Engineer: The target is UPF0102 protein CD630_12710.

Target sequence: MNNKEKGDFGEKVAVNYLLSKGAKILEKNYRLKIGEIDIIAKMEDEIIFVEVKSRSNIKFGYPCESVSFKKRKKIIGVASYYIIKNNLNNTPIRFDVIEVYLLEKRINHIMNAF

Starting minibinder sequence: QSILEKIEEYIEKLSEYVIKTKDKTAAFSILIKILKSLIEALEQGEISEEEYEKIFDKALNIFAKVQ

Predicted complex (target, then binder):
Amino acid sequence: MNNKEKGDFGEKVAVNYLLSKGAKILEKNYRLKIGEIDIIAKMEDEIIFVEVKSRSNIKFGYPCESVSFKKRKKIIGVASYYIIKNNLNNTPIRFDVIEVYLLEKRINHIMNAF
Amino acid sequence: QSILEKIEEYIEKLSEYVIKTKDKTAAFSILIKILKSLIEALEQGEISEEEYEKIFDKALNIFAKVQ
């Protein structure tokens, strides 16, 4: 499975996971010139901006890698435009990471990852 | 108060919130005010696209350090 196929499958898994937790999916693959957000969802009163990381497996003893500073800036920038465009200026927000372990068929949902 | 002065005040407030609080929603709300003011300044010809990008990148750097 190439990186594009892993990403597409991982995003499907993440969407289904979020739906199972009662989230409403607002956008998938929300793209602007400055960057993109994999999933934008609403859970209760919060808007959740989700980065999906697909992995074949987890290596022994290594922590999950964080979202790079450059990637965080892109996500935050895109999120800012989304909030303005949709008039959500005072809505609580958070930035989550969902890690999808393809071989183990597992999810790790990291709330408030950044 | 000019748009540029307002932007400067918001950037200072963002820096203070990032340093003193872990409340990402409050800090993000300030970031939104900065972006709205930058869009307005660009539309009114008060700043160039280059200045817009530079100032917004500065604000993003400040916010992203909250990690």

Analyst: Every structure and binding outcome here is computed rather than measured.

Engineer: Does Lys24Asn + Thr25Tyr + Ile32Leu + Ile39Phe impair the binder's predicted binding?

Analyst: Yes, severely, and no reliable complex emerges. All four sit on binder helix 2. In the starting template, Lys24 and Thr25 hydrogen-bond to the backbone of target Phe114 and Ile93, Ile32 rests against target Ser80, Ile83 and Ile84, and Ile39 has no steady partner. The damage can't be traced to one substitution.

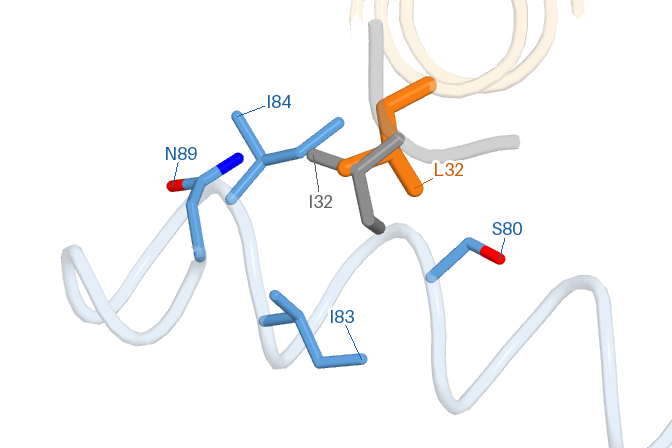
Ile32Leu is shown near target Ser80, Ile83, Ile84 and Asn89, with the old side chain gray, the new one orange and target residues blue. Here and below, any dashes link polar atoms that lie close in one sampled model; the discussion ignores those that don't recur across predictions.

Engineer: Would Thr25Ile + Phe28His + Lys36Ala + Ala64Gly make the binder better?

Analyst: Probably not; it looks far worse, with no dependable binding mode. Binder Phe28, on helix 2, normally occupies a largely hydrophobic patch of target Ala79, Ser80, Ile83, Ile93 and Phe95. Polar histidine may suit it poorly, though the other substitutions could also contribute.

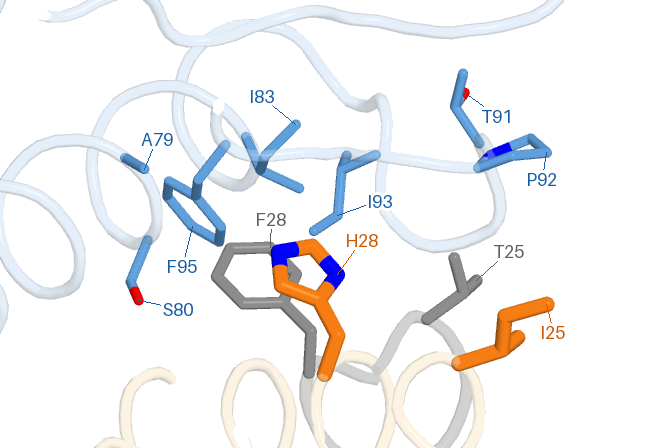
Phe28His and Thr25Ile are laid onto the template's pose, near target Ile83, Pro92, Ile93 and Phe95.

Engineer: If we swap in Leu60Trp, does the binder hold on any differently?

Analyst: Yes, it is predicted to lose hold badly, leaving no trustworthy placement. Leu60, on binder helix 3, lies against target Lys73, Ile76 and Gly77. Glycine lets a neighbouring helix come close, so there is probably too little room for tryptophan.

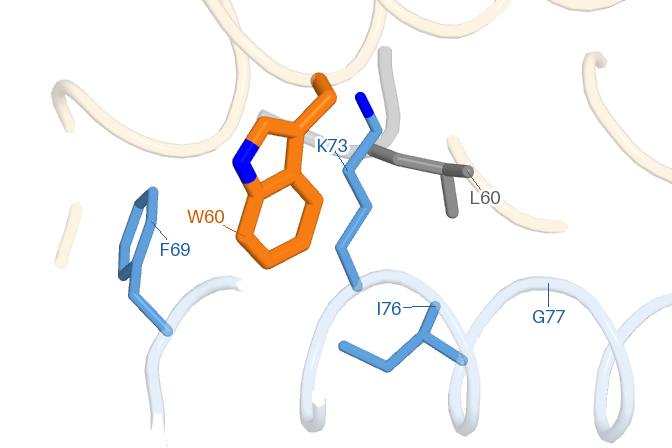
Leu60Trp is shown with target Phe69, Lys73, Ile76 and Gly77.

Engineer: Up, down or flat: how does Ile32Val + Leu35Asn + Tyr52Val + Phe56His affect binding?

Analyst: Down, in the prediction. Binder Val32 keeps isoleucine's contacts, but Asn35 trades leucine's packing on target Ser80, Tyr81 and Ile84 for a hydrogen bond to Ser80. On helix 3, Val52 loses the hydrogen bond to target Tyr81, and His56 only grazes target Gly77 and Tyr81, where phenylalanine sat snugly. Binder Ile39 now reaches that tyrosine, but a looser fit around it plausibly explains the decline.

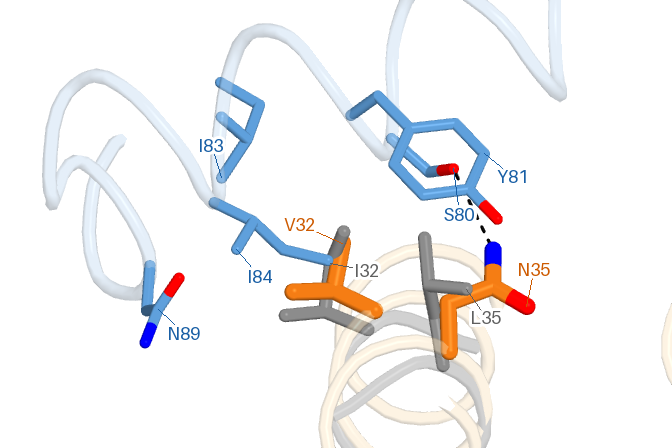
Ile32Val and Leu35Asn are shown with target Ser80, Tyr81, Ile83 and Ile84.

Engineer: After Lys24Arg + Leu35Glu + Lys36Ala + Phe63Met, does the binder attach better than before?

Analyst: No, it is predicted to attach far less well, without a credible pose. Glutamate puts a charge where binder Leu35 meets a mostly nonpolar surface, and methionine removes the helix 3 ring that rests on target Ile76 and Phe95. Either could hurt, but neither is isolated.

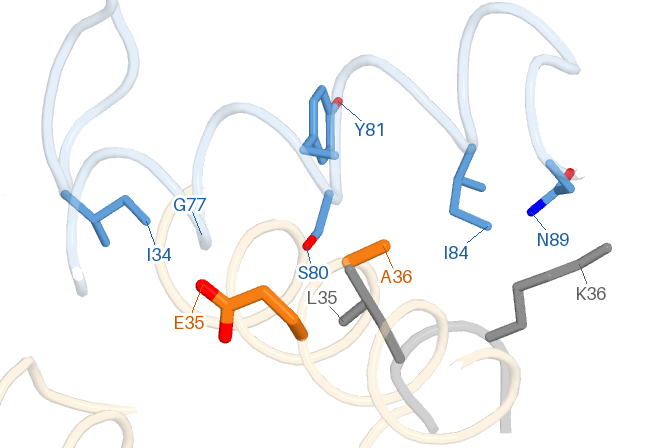
Leu35Glu and Lys36Ala are shown with target Ser80, Tyr81, Ile84 and Asn89.

Engineer: Sort Lys36Glu into a bin: stronger binder, weaker binder or no change.

Analyst: No change is predicted. Like lysine, this helix 2 glutamate lies against target Ile84, and it adds a hydrogen bond to Asn89 in a target loop. That bond may merely replace one to water.

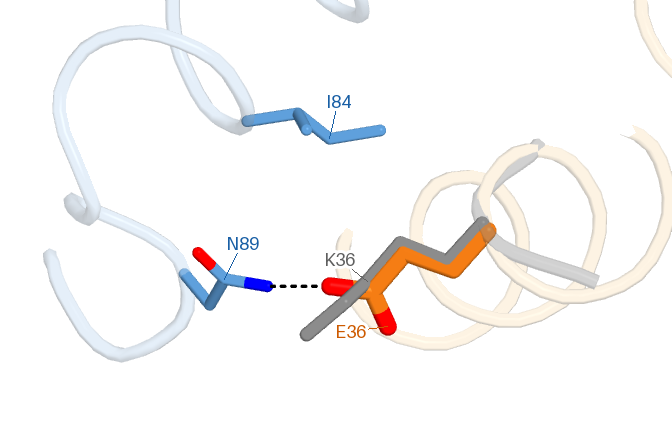
Lys36Glu is shown with target Ile84 and Asn89.

Engineer: Does Ile39Gln impair binding?

Analyst: No, it improves predicted binding, and this candidate becomes the template. Where isoleucine had no steady contact, glutamine brushes target Tyr81 and Ile84, while binder Lys65 settles against target Phe69. A polar side chain may suit the interface's rim, but such light contacts don't fully explain the gain.

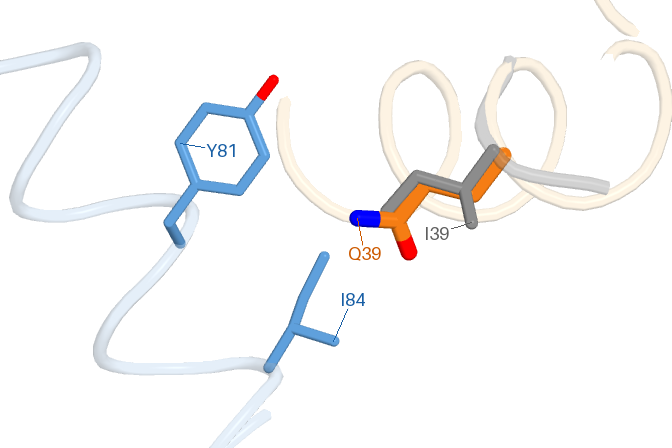
Ile39Gln is shown with target Tyr81 and Ile84.

Engineer: Would Leu35Trp + Asp57Glu + Asn61Tyr + Ala64Asp be an improvement?

Analyst: Probably not; it looks much worse, and the complex becomes uncertain. On binder helix 3, Asp57 forms a salt bridge with target Lys73, Asn61 hydrogen-bonds to that lysine, and Ala64 touches target Phe69. Every replacement is larger, so crowding is a possible cause.

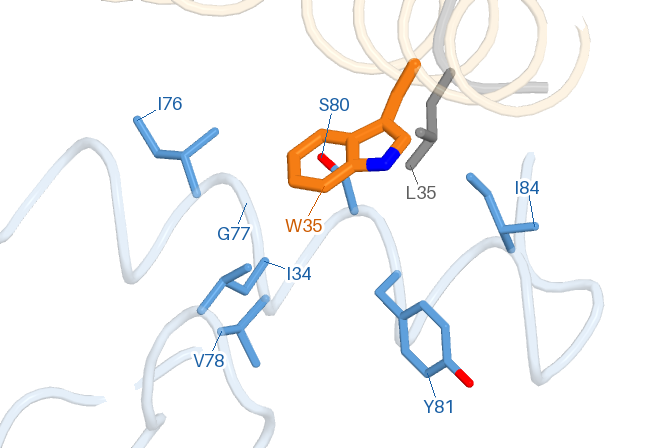
Leu35Trp is shown with target Gly77, Ser80, Tyr81 and Ile84.

Engineer: If we put Lys36Glu into the Gln39 template, does the hold change?

Analyst: Not really; the prediction is about the same. Glutamate again keeps the contact with target Ile84 and bonds to target Asn89, while binder Lys65 leaves target Phe69. The position seems to accept either charge, and the template keeps lysine.

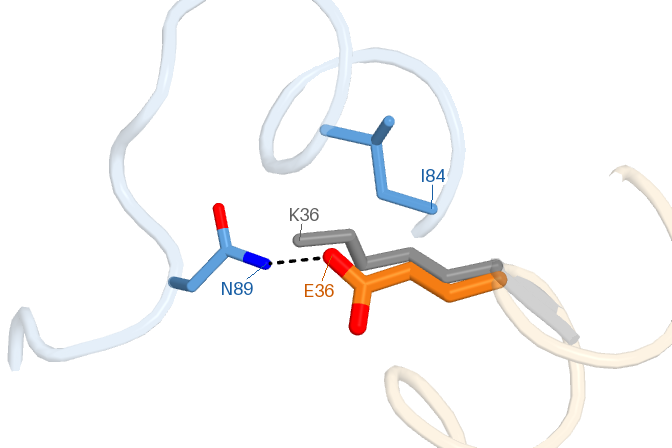
Lys36Glu is shown in the Gln39 template, beside target Ile84 and Asn89.

Engineer: Up, down or flat for Phe28Leu?

Analyst: Sharply down, as modelled, with no convincing pose. Leucine is hydrophobic too, but probably cannot fill the space the ring spans between target Ala79, Ile83, Ile93 and Phe95. This lone substitution suggests that shape matters here as well as hydrophobicity.

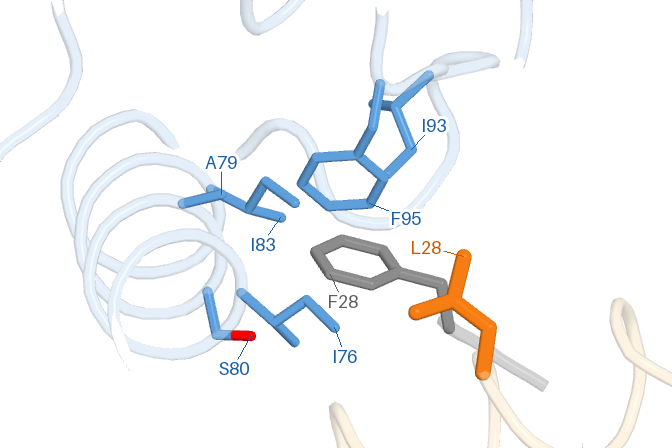
Phe28Leu is shown with target Ala79, Ser80, Ile83, Ile93 and Phe95.

Engineer: Does the binder attach better after Tyr52Ile + Phe56Asp + Phe63Ala + Ala64Tyr?

Analyst: No, predicted attachment is far poorer, and its geometry is unresolved. Helix 3 gives up the rings that meet target Tyr81, Gly77, Ile76 and Phe95, and gains a bulky one where alanine sat beside target Phe69. Lost packing and crowding could both contribute.

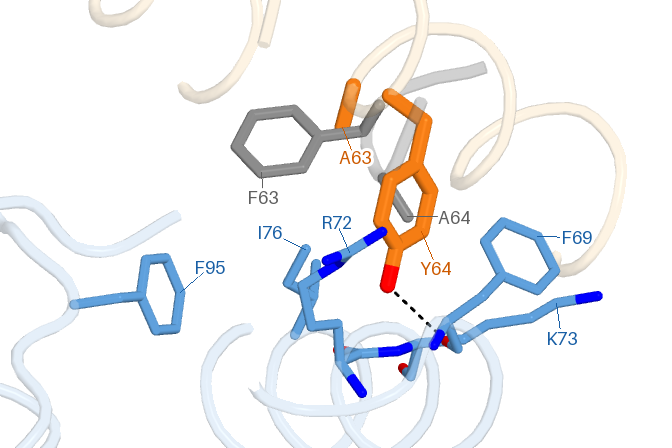
Ala64Tyr and Phe63Ala are shown with target Phe69, Arg72, Ile76 and Phe95.

Engineer: Which bin for Thr25Gln + Ile32Val + Lys36Glu + Asn61Ser: stronger, weaker or no change?

Analyst: A stronger predicted binder, and all four substitutions join Gln39 in the new template. Binder Thr25 had been only skimming target Pro92 and Ile93; the longer glutamine leans on the proline and hydrogen-bonds to the isoleucine's backbone. Val32 keeps target Ile83 and Ile84 but leaves Ser80, and Glu36 bonds to target Asn89. Ser61 retains the hydrogen bond to target Lys73 while shedding asparagine's packing. Lys36Glu alone was neutral, and the credit can't be assigned to any one change.

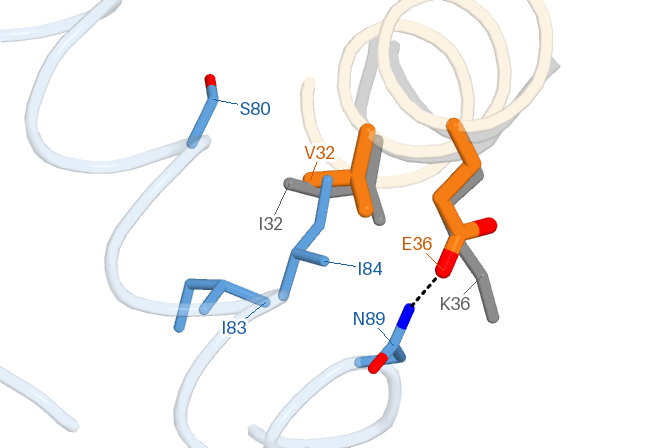
Ile32Val and Lys36Glu are shown with target Ser80, Ile83, Ile84 and Asn89.

Engineer: Does Lys24Met + Gln25Val + Phe28Trp + Ala64Tyr impair binding?

Analyst: Yes, predicted binding suffers greatly, and no pose is reliable. Methionine and valine lack polar side chains where the template hydrogen-bonds to the backbone of target Phe114 and Ile93. Tryptophan and tyrosine may also overfill their sites, so several explanations remain.

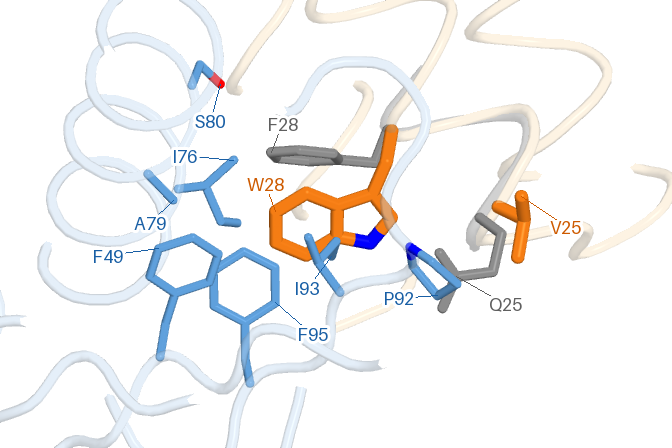
Phe28Trp and Gln25Val are laid onto the template's pose, near target Ala79, Pro92, Ile93 and Phe95.

Engineer: Would Leu35Met + Glu36Pro + Asp57Glu + Phe63Arg make it better?

Analyst: Probably not; it looks far worse. Binder Met35 retains only target Ile84, and Pro36 loses contact altogether and may distort helix 2. Glu57 preserves the salt bridge. Arg63 still lies on target Ile76 and Phe95 and bonds to the backbone of target Phe114, but binder Lys24 loses its own bond there. Packing on target Gly77 and Tyr81 also loosens.

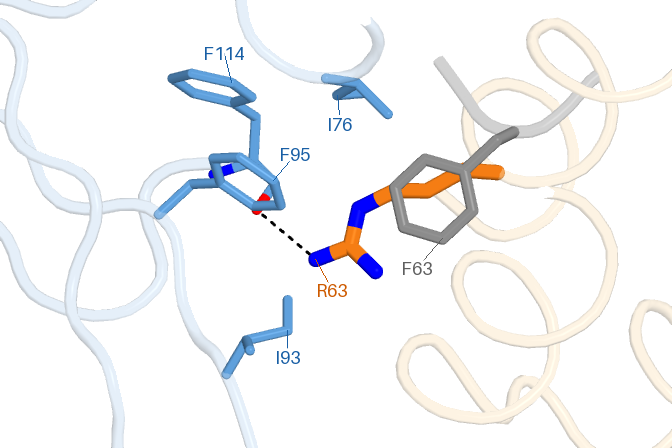
Phe63Arg is shown with target Ile76, Ile93, Phe95 and Phe114.

Engineer: If we swap in Gln39Arg, is the hold any different?

Analyst: Not really; predicted binding is much as before, so glutamine stays. Arginine touches target Tyr81 and Ile84 just as lightly, consistent with a rim position that accepts long polar side chains.

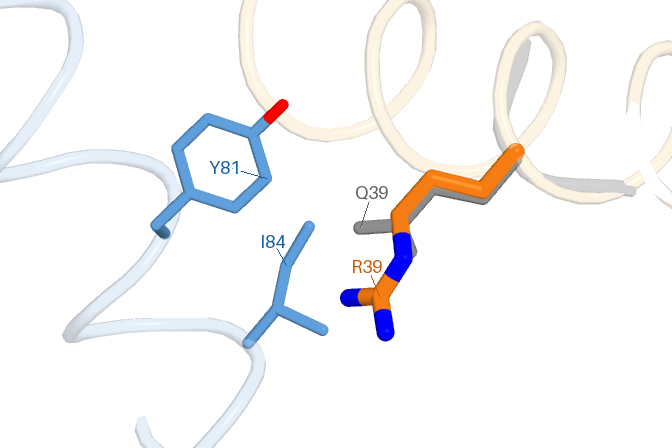
Gln39Arg is shown with target Tyr81 and Ile84.

Engineer: Up, down or flat for Lys24Tyr + Val32Ser + Glu36Ile + Phe56Tyr?

Analyst: Far down, by prediction. Binder Tyr24 loses the bond to target Phe114, Ser32 leaves target Ile83, and Ile36 cannot hydrogen-bond to target Asn89. Tyr56 no longer rests on target Tyr81, and even the unchanged binder Leu35 loses its packing, suggesting a wider shift in the fit.

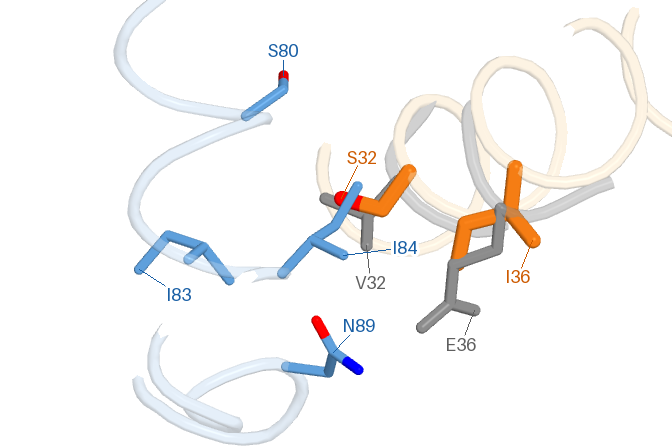
Val32Ser and Glu36Ile are shown with target Ser80, Ile83, Ile84 and Asn89.

Engineer: After Phe28Tyr, does it attach better?

Analyst: No, it is expected to attach less well. The ring still meets target Ile83, Ile93 and Phe95, but packing on target Ala79 and Ser80 gives way to hydrogen bonds, and binder Lys24 loses its bond to target Phe114. Burying the hydroxyl probably costs more than those new bonds repay. With the leucine result, this suggests a site closely matched to phenylalanine.

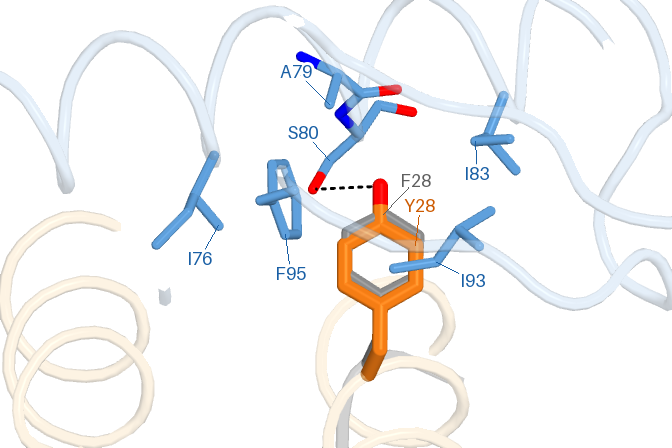
Phe28Tyr is shown with target Ala79, Ser80, Ile83, Ile93 and Phe95.

Engineer: Stronger, weaker or no change for Gln25Asn + Leu31Gln + Leu35Arg + Gln67Glu?

Analyst: A much weaker binder is predicted. Binder Asn25 keeps glutamine's contacts, while positions 31 and 67 lose light touches on target Ser80 and Arg72, respectively. Arg35 keeps leucine's partners and adds hydrogen bonds to target Gly77 and Ser80. However, binder Tyr52 and Phe56 disengage from target Tyr81, and binder Val32 from target Ile83. The long, charged arginine may displace its neighbours, though it is not tested alone.

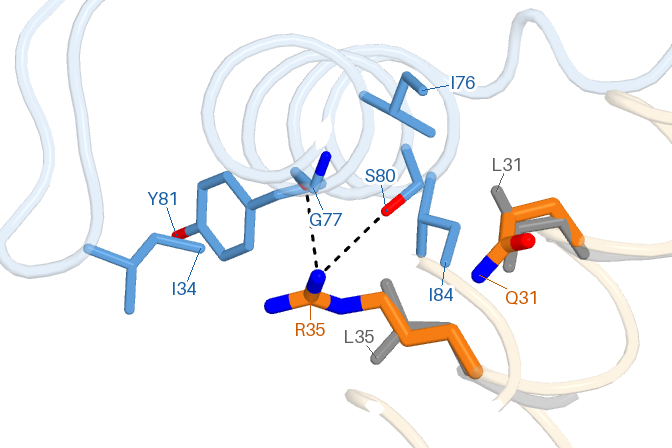
Leu35Arg and Leu31Gln are shown with target Ile76, Gly77, Ser80, Tyr81 and Ile84.

Engineer: Which design comes out best overall?

Analyst: The template carrying Thr25Gln + Ile32Val + Lys36Glu + Ile39Gln + Asn61Ser. It is predicted to bind better than the start, with a confidently modelled interface.

Final sequence: QSILEKIEEYIEKLSEYVIKTKDKQAAFSILVKILESLQEALEQGEISEEEYEKIFDKALSIFAKVQ

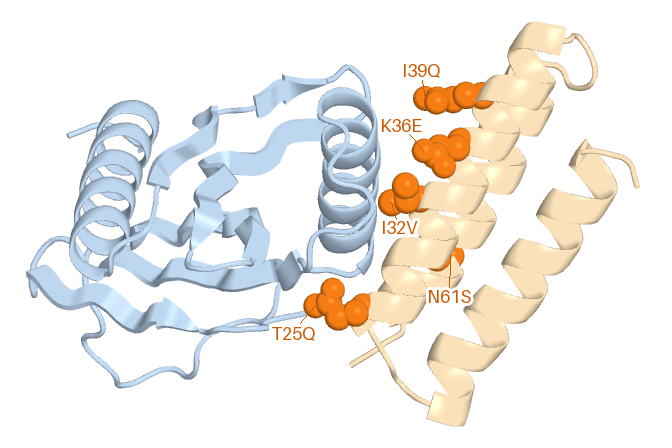
The final complex is shown with the target pale blue, the binder pale orange and side chains that differ from the start as orange spheres.

Engineer: What does this target want from a binder?

Analyst: The predictions favor a closely fitted hydrophobic core on binder helices 2 and 3. The clearest preferences are phenylalanine at 28, against target Ile83, Ile93 and Phe95, and leucine over tryptophan at 60, beside target Gly77. Evidence from combined substitutions also supports keeping binder Leu35, Tyr52 and Phe56 around target Tyr81, Phe63 on target Ile76 and Phe95, valine or isoleucine at 32, and a small Ala64.

Around that core, they favor polar side chains: binder Lys24 and Gln25 reaching the target backbone, Asp57 and Ser61 meeting target Lys73, either lysine or glutamate at 36, and glutamine or arginine at 39. They weigh against shrinking the core rings, adding bulk where the helices sit close, and trading nonpolar packing for buried polar groups, even when new hydrogen bonds appear.